The starting design is a nanobody set against a largely helical face of a UPF0033 domain-containing protein from Comamonadaceae. Every structure and binding outcome here is a computational prediction, with no experiment behind it.

Target sequence: MSGPNHNQRETPANQATPELDARGLGSPLPVLRAHRAMRELLPGEQLRVLTSHPQTVTEFQLLAKHVPGCELLSQEEREGSFVHLLLRRR

Starting nanobody: QVQLQESGGGLVQPGGSLRLSCAASGDVDSLDFIGWYRQSPGKQRELVATIIYGLSGIHVYSVKGRFTISRENAKNAWYLQMNSLKPEDTGVYYCHAVLQNYRQSWGQGTQVTVSS

Predicted structure:
């Protein structure tokens, strides 16, 4: 009598990406708050940042380019807001 | 607390250049950000150029490439080089600092007037 064993793919069921709501904040606060929050993550963790102004698209690209261990995974516009996904690599 | 002192403003003809300086004093070890803002007559204050302080070698080009921001590494001083000035660049230019605890500091401003 042998039941089938399936390869089980373990997906962490409760790994919610932390979110920083920086909408309504003027330049340069969204980037500065995101930089501080990234320093409190563990390597491999991500941070989602919400912003209101289009200039934050470039500002977050510059942050990721120049902060060691910080990677910009995506940017998208949603209903008048911008969403930036950052990864702490190390 | 951080105190900011701007200088270098003045009257200039269209097409001319000015170099603005911002000197920071006080608790400069807490600085996280320095940027330049301007306020044109009848308008709200707006960001012109910025450096993300504490991130070595970062420059943020100003609008349309006529303005260049830089810093003096051996001093607590930052510069805004403004070239090819136009009458619409007229306004009060402010240096702005944000500390690591998110407190903000502004200079008194320096007037730039571009007029033929």
């Amino acid at each position: 009598m042998s039941g089938p064993n399936h390869n089980q793919r373990e997906t962490p069921a409760n790994q919610a990406t932390p979110e920083l709501d920086a909408r309504g904040l003027g330049s340069p606060l969204p980037v500065l708050r995101a930089h501080r929050a990234m320093r409190e993550l563990l390597p491999g963790e991500q941070l989602r940042v919400l912003t209101s102004h289009p200039q934050t698209v470039t500002e977050f690209q510059l942050l990721a380019k120049h902060v060691p261990g910080c990677e910009l995974l995506s940017q998208e516009e949603r209903e008048g807001s911008f969403v930036h996904l950052l990864l702490r690599r190390r | 607390q951080v105190q900011l002192q701007e200088s270098g403003g003045g009257l200039v003809q269209p097409g001319g250049s000015l170099r603005l300086s911002c000197a920071a004093s006080g608790d400069v070890d807490s600085l996280d950000f320095i940027g330049w803002y301007r306020q044109s007559p009848g308008k709200q204050r707006e960001l012109v150029a910025t450096i993300i302080y504490g991130l070595s070698g970062i420059h943020v080009y100003s609008v349309k490439g006529r303005f260049t921001i830089s810093r003096e590494n051996a001093k607590n001083a930052w510069y805004l080089q403004m070239n090819s000035l136009k009458p619409e660049d007229t306004g009060v230019y402010y240096c702005h600092a944000v500390l690591q605890n998110y407190r903000q500091s502004w200079g008194q401003g320096t007037q730039v007037t571009v007029s033929s």

Numbering runs sequentially along each chain, not by an antibody scheme. The binder's Phe33 (CDR1) and Val98 (CDR3) both rest on target Pro28 and Leu32, while its Leu55 (CDR2) lies against target His35 and Val67. From CDR3, Tyr102 meets target Arg33 and Arg36, and Gln100 hydrogen-bonds through its backbone to Arg36. Framework Tyr37 hydrogen-bonds to the backbone of target Ser27. Each variant's mutations are made in the binder, on the parent, meaning the best design so far.

## Variant 1: CDR2

Here we examine p.Ile52Leu, where the isoleucine only grazes target Val31. Predicted binding is enhanced, and this becomes the parent. Leucine brushes target Leu32, His35 and Leu63, although binder Tyr37 loses its hydrogen bond. Branching farther from the backbone may suit this mostly hydrophobic patch.

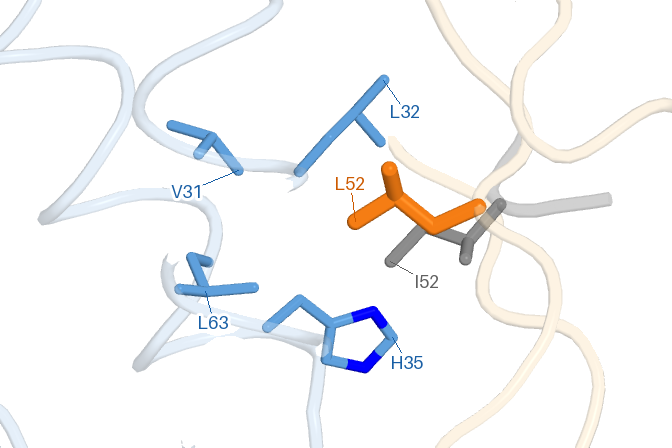
The p.Ile52Leu site by target Val31, Leu32, His35 and Leu63, with the old side chain gray, the new orange and target residues blue. These views use one predicted model apiece and draw its polar contacts as dashes; the discussion ignores those that don't recur across predictions.

## Variant 2: CDR3

The mutation p.Tyr102Asn replaces a ring that lies against target Leu29, Arg33 and Arg36 and hydrogen-bonds to Arg36. The result is predicted to bind more loosely than the parent. Asparagine keeps that bond but none of the packing, and binder Gln100 loses its backbone bond, so the ring's surface probably matters.

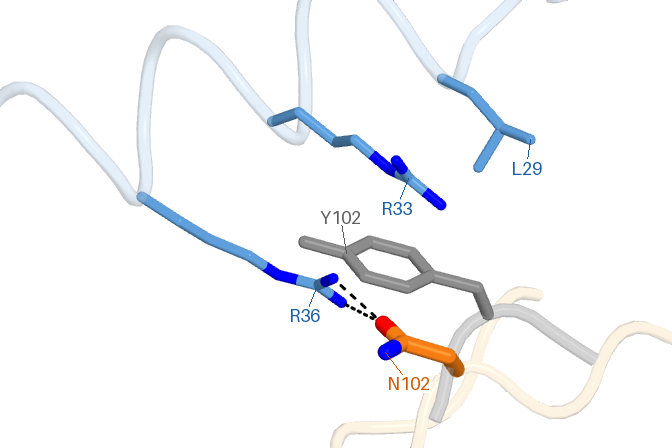
The p.Tyr102Asn site with target Leu29, Arg33 and Arg36.

## Variant 3: CDR1

With p.Phe33Tyr, the ring on target Pro28 and Leu32 gains a hydroxyl. Modelled binding is far weaker, and no reliable pose emerges. This nonpolar spot may have no room or partner for a hydroxyl.

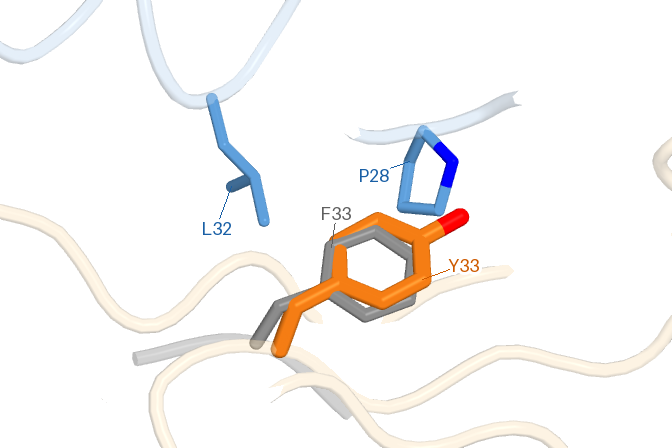
The p.Phe33Tyr site with target Pro28 and Leu32.

## Variant 4: CDR1

The p.Phe33Leu variant trades that same ring for a smaller aliphatic group. It shows much poorer predicted binding, again without a trustworthy pose. Hydrophobicity alone seems insufficient, and phenylalanine's flat shape may be needed.

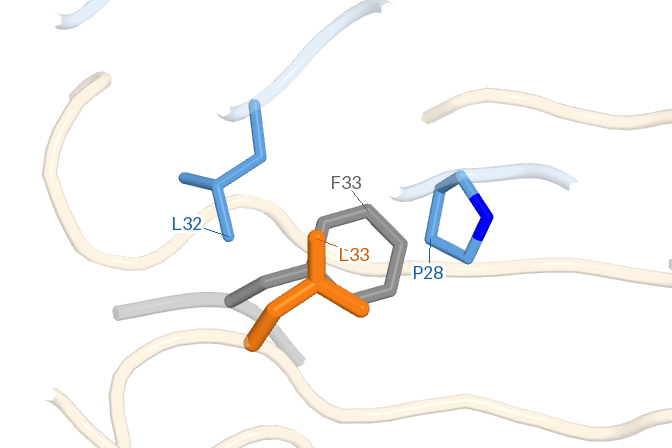
Target Pro28 and Leu32 around p.Phe33Leu.

## Variant 5: CDR1 and CDR2

Here p.Asp32Thr, p.Phe33Gly and p.Leu55Ile come together. The old residues supply, respectively, a salt bridge to target Arg36, packing on Pro28 and Leu32, and packing on His35 and Val67. Predicted binding is greatly diminished, and the placement is uncertain. Losing the phenylalanine is a plausible cause, but the three cannot be separated.

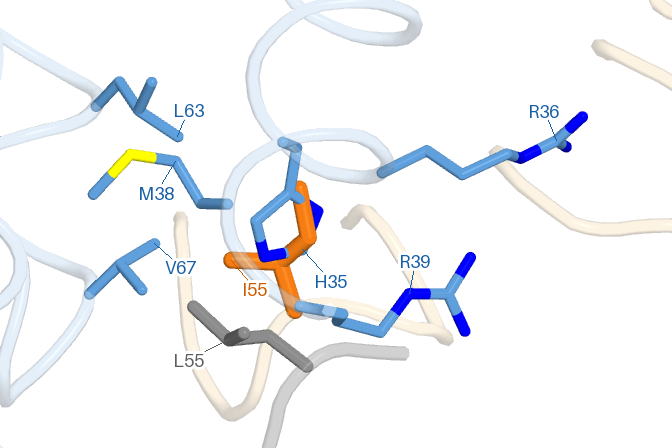
The p.Leu55Ile site laid onto the parent's pose, near target His35, Arg39 and Val67.

## Variant 6: CDR3

Next, p.Val98Ile enlarges the other side chain resting on target Pro28 and Leu32. This is predicted to be a much looser binder, with no dependable pose. One extra carbon may overfill a snug site.

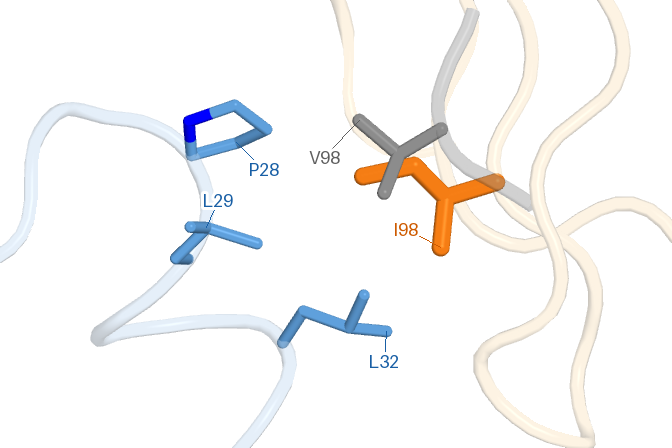
The p.Val98Ile site with target Pro28, Leu29 and Leu32.

## Variant 7: CDR2 and CDR3

With p.Leu55His, p.His59Val and p.His96Tyr, we replace residues touching target His35 and Val67, Val67 alone, and Pro28, respectively. Computed binding is weaker. Binder His55 keeps its packing and adds a hydrogen bond to target His35, and Tyr96 stays on Pro28, but Val59 merely skims target Leu62. Binder Lys64 also nears target Lys65. That repulsion or the lost packing could contribute, though no mutation is isolated.

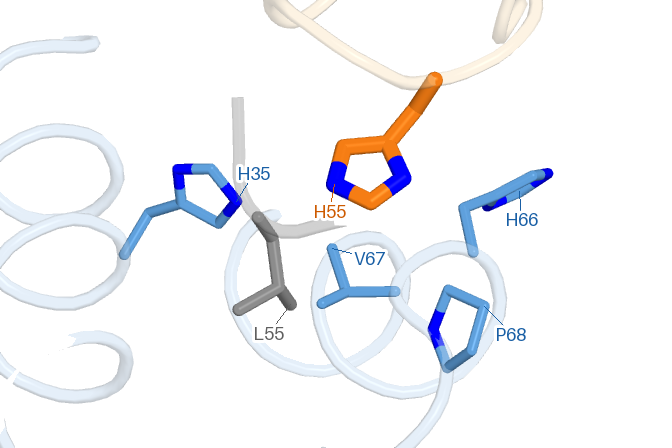
The p.Leu55His site with target His35, His66, Val67 and Pro68.

## Variant 8: CDR1

The p.Asp32Leu variant removes the acid paired with target Arg36. It shows poorer predicted binding. The leucine settles against target Leu32, which apparently does not repay the lost salt bridge.

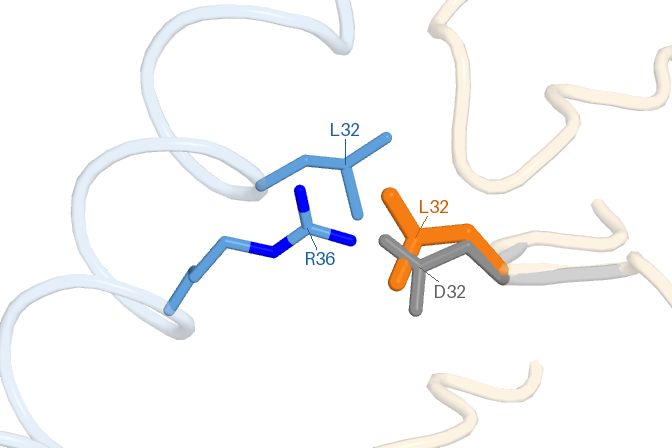
The p.Asp32Leu site with target Leu32 and Arg36.

## Variant 9: CDR1 and CDR2

Here p.Asp32Glu lengthens that acid, alongside p.Ser56Asp and p.Ile58Pro at positions lacking stable target contacts. Predicted binding is greatly enhanced, and all three carry forward. Binder Glu32 keeps the Arg36 salt bridge and also lies against target Leu32. Binder Asp56 hydrogen-bonds to target His35 and pairs with Arg39, while Pro58 makes no lasting contact. Acids plausibly suit this arginine-rich helix, but the credit belongs to the set.

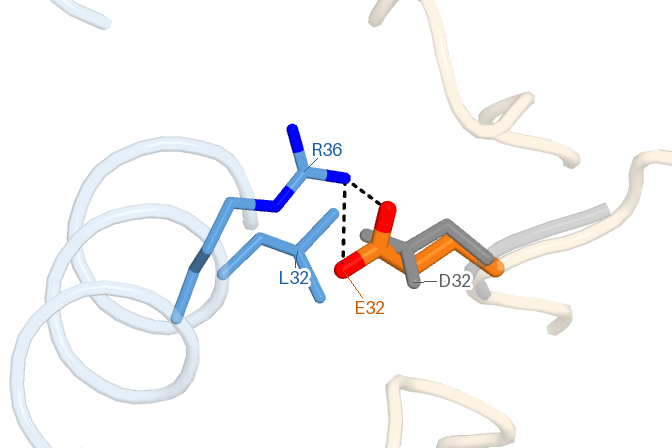
The p.Asp32Glu site with target Leu32 and Arg36.

## Variant 10: CDR2

We now evaluate p.Leu52Trp, where the parent's leucine rests on target His35. The result is a looser binder in the model. Tryptophan spans target Val31, Leu32, His35, Leu63 and Val67, yet binder Leu47 and Val63 leave target Glu59 and Leu62. The bulky indole may lever the framework away.

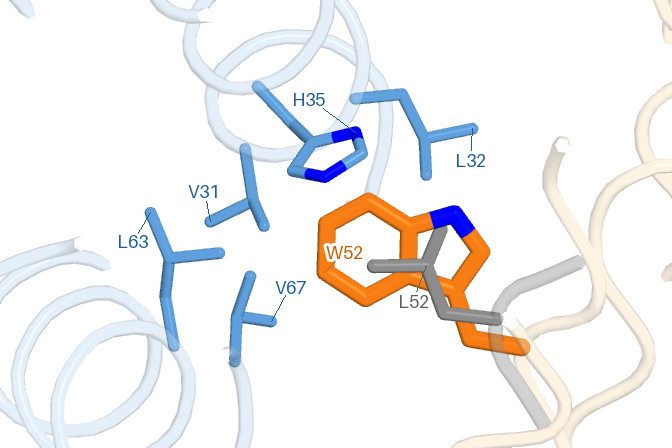
The p.Leu52Trp site with target Val31, Leu32, His35, Leu63 and Val67.

## Variant 11: CDR1

With p.Phe33Leu tried on the current parent, the ring over target Pro28 and Leu32 is again replaced. Predicted binding is far weaker, with no credible pose. The added mutations evidently do not make that ring dispensable.

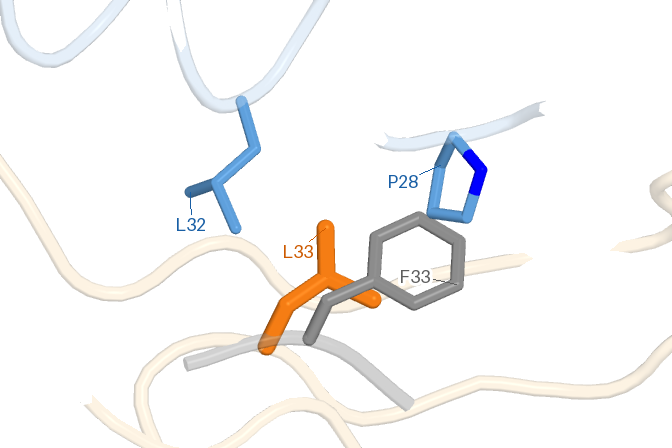
The p.Phe33Leu site with target Pro28 and Leu32.

## Variant 12: CDR2

The p.Asp56Glu variant extends the acid engaging target His35 and Arg39. It shows poorer computed binding. Glutamate leaves both to pair with target Arg90, suggesting that reach matters here as well as charge.

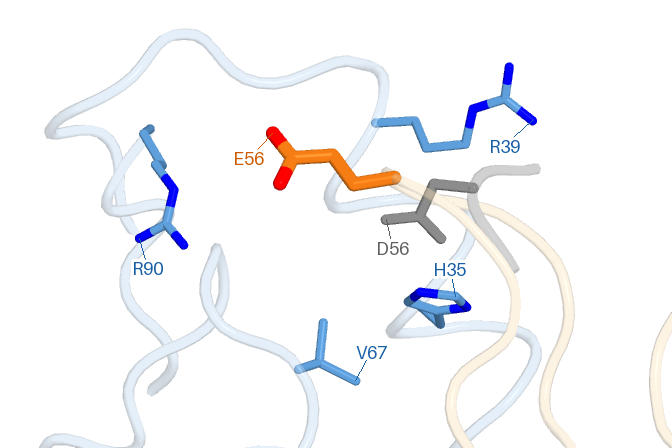
The p.Asp56Glu site with target His35, Arg39 and Arg90.

## Variant 13: CDR2 and CDR3

Here we combine p.Leu52Phe, p.Gly54Ala and p.Tyr102Ile. The leucine rests on target His35, the glycine grazes it, and the tyrosine covers target Leu29, Arg33 and Arg36. Predicted binding is sharply diminished. Binder Phe52 meets target Leu32 and His35, and Ala54 still grazes His35, but Ile102 has no steady contact and binder Arg45 loses its backbone bond to target Gln55. Losing tyrosine is a likely contributor, although this combination cannot establish that.

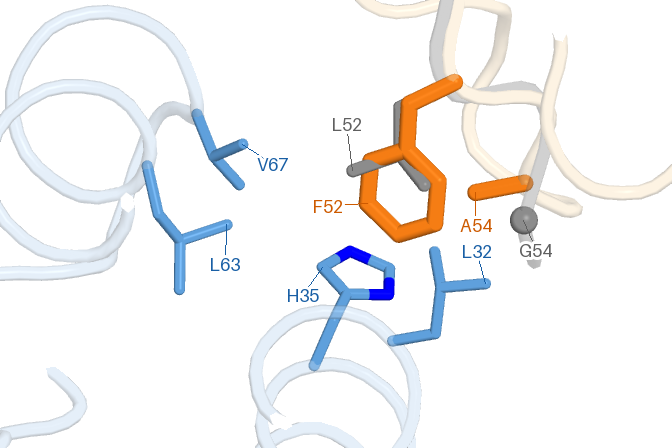
The p.Leu52Phe and p.Gly54Ala sites with target Leu32, His35, Leu63 and Val67.

## Variant 14: CDR3

The mutation p.Gln104Trp replaces a side chain lying on target Leu29. The result is predicted to bind about as tightly as the parent, which is retained. Tryptophan finds no stable contact, and binder Asp56 loses its salt bridge to target Arg39. Neither interaction appears decisive.

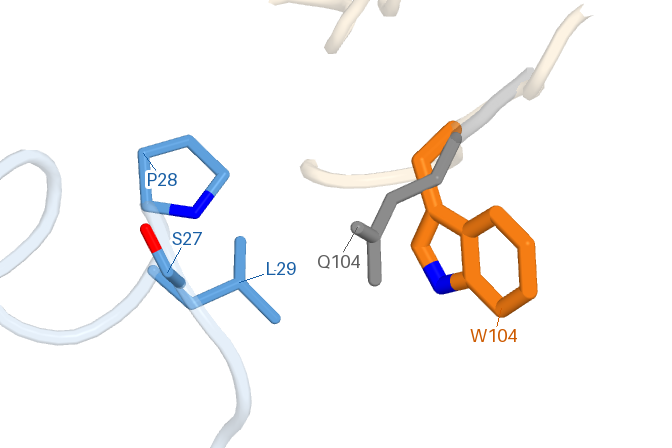
The p.Gln104Trp site with target Ser27, Pro28 and Leu29.

## Variant 15: CDR3

With p.Tyr102Arg, a cation replaces the ring against target Leu29, Arg33 and Arg36. Modelled binding is much weaker. The new arginine sits near target Arg33, and binder Gln100 loses its bond to Arg36. Repulsion probably compounds the lost packing.

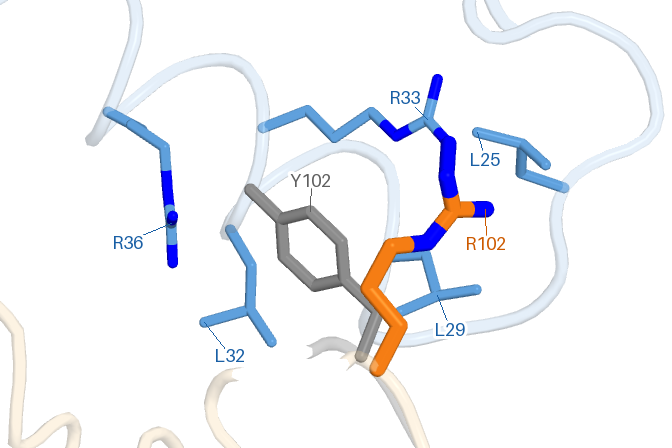
The p.Tyr102Arg site with target Leu29, Arg33 and Arg36.

## Variant 16: CDR2

The p.Asp56Gln variant puts a longer, neutral amide in place of the acid facing target His35 and Arg39. It shows much poorer predicted binding. Glutamine bonds instead to the backbone of target Arg90. Binder Glu32 picks up Arg39, but binder Leu47 and Val63 lose their packing. Both length and charge now seem mismatched.

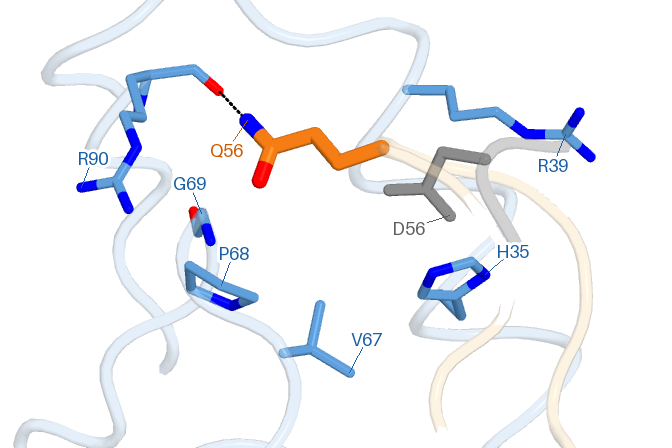
The p.Asp56Gln site with target His35, Arg39 and Arg90.

## Variant 17: CDR2

Here p.Leu52Phe is examined alone, replacing the leucine on target His35. Predicted binding is enhanced, giving a new parent. The ring spans target Leu32, His35, Leu63 and Val67. Binder Val63 leaves target Leu62, but binder Leu47 stays on Glu59, so phenylalanine seems to fill the patch with less disruption than tryptophan. Variant 13's decline therefore probably involves its other mutations.

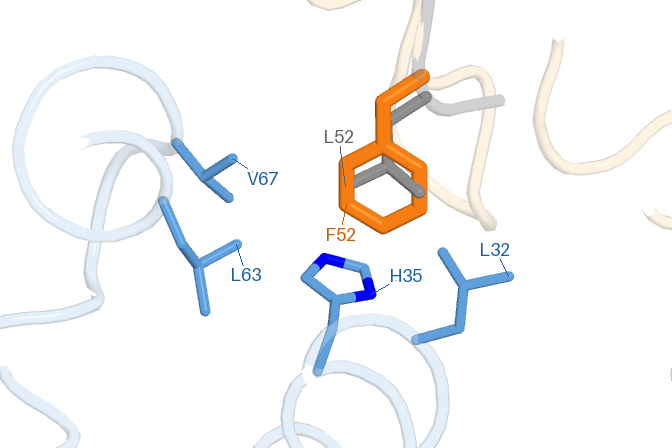
The p.Leu52Phe site with target Leu32, His35, Leu63 and Val67.

## Variant 18: CDR2

We evaluate p.Gly54Asn at a glycine that just brushes target His35. The result is expected to bind far more loosely. Asparagine only skims target His35 and Arg39, while binder Asp56 loses its hydrogen bond to His35. The loop may need glycine's small size or backbone freedom.

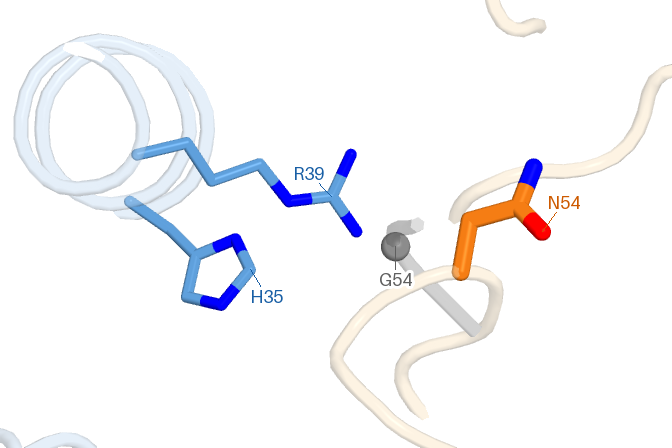
The p.Gly54Asn site with target His35 and Arg39.

## Variant 19: CDR2

With p.Phe52Pro, proline replaces the ring spanning target Leu32, His35, Leu63 and Val67. Computed binding is far weaker, and no convincing pose remains. Proline probably leaves the patch empty and may distort the loop.

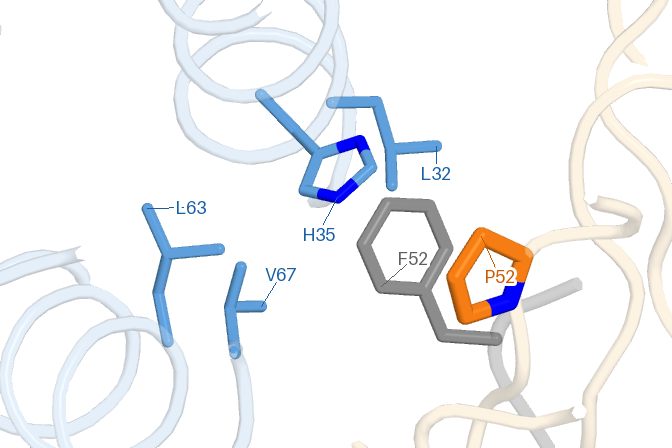
The p.Phe52Pro site with target Leu32, His35, Leu63 and Val67.

## The final design

The best design is variant 17, carrying p.Asp32Glu, p.Ile52Phe, p.Ser56Asp and p.Ile58Pro. It is predicted to bind far better than the start, with a confidently modelled interface.

Final nanobody: QVQLQESGGGLVQPGGSLRLSCAASGDVDSLEFIGWYRQSPGKQRELVATIFYGLDGPHVYSVKGRFTISRENAKNAWYLQMNSLKPEDTGVYYCHAVLQNYRQSWGQGTQVTVSS

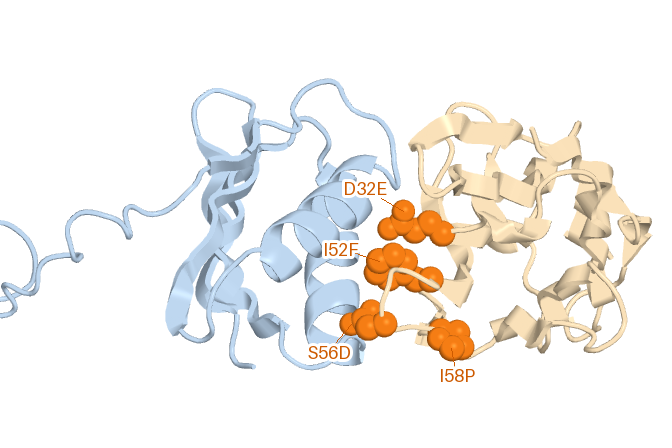
The final complex, with the target pale blue, the binder pale orange and side chains differing from the start as orange spheres.

The predictions favor a closely fitted hydrophobic center: binder Phe33 and Val98 on target Pro28 and Leu32, and binder Phe52 across target Leu32, His35, Leu63 and Val67. Around it, they favor an acid at binder position 32 facing target Arg36, and binder Tyr102 lying along target Leu29, Arg33 and Arg36. Binder position 56 is best served by the short aspartate, which in the final model hydrogen-bonds to target His35 without a salt bridge to Arg39. Nearby binder position 54 is best left as glycine, while 104 appears more forgiving.

They argue against replacing binder Phe33, enlarging Val98, lengthening Asp56, putting tryptophan or proline at position 52, or bringing positive charge up to the target's arginines. Added contacts look useful only when the side chain fits without displacing the rest of the interface.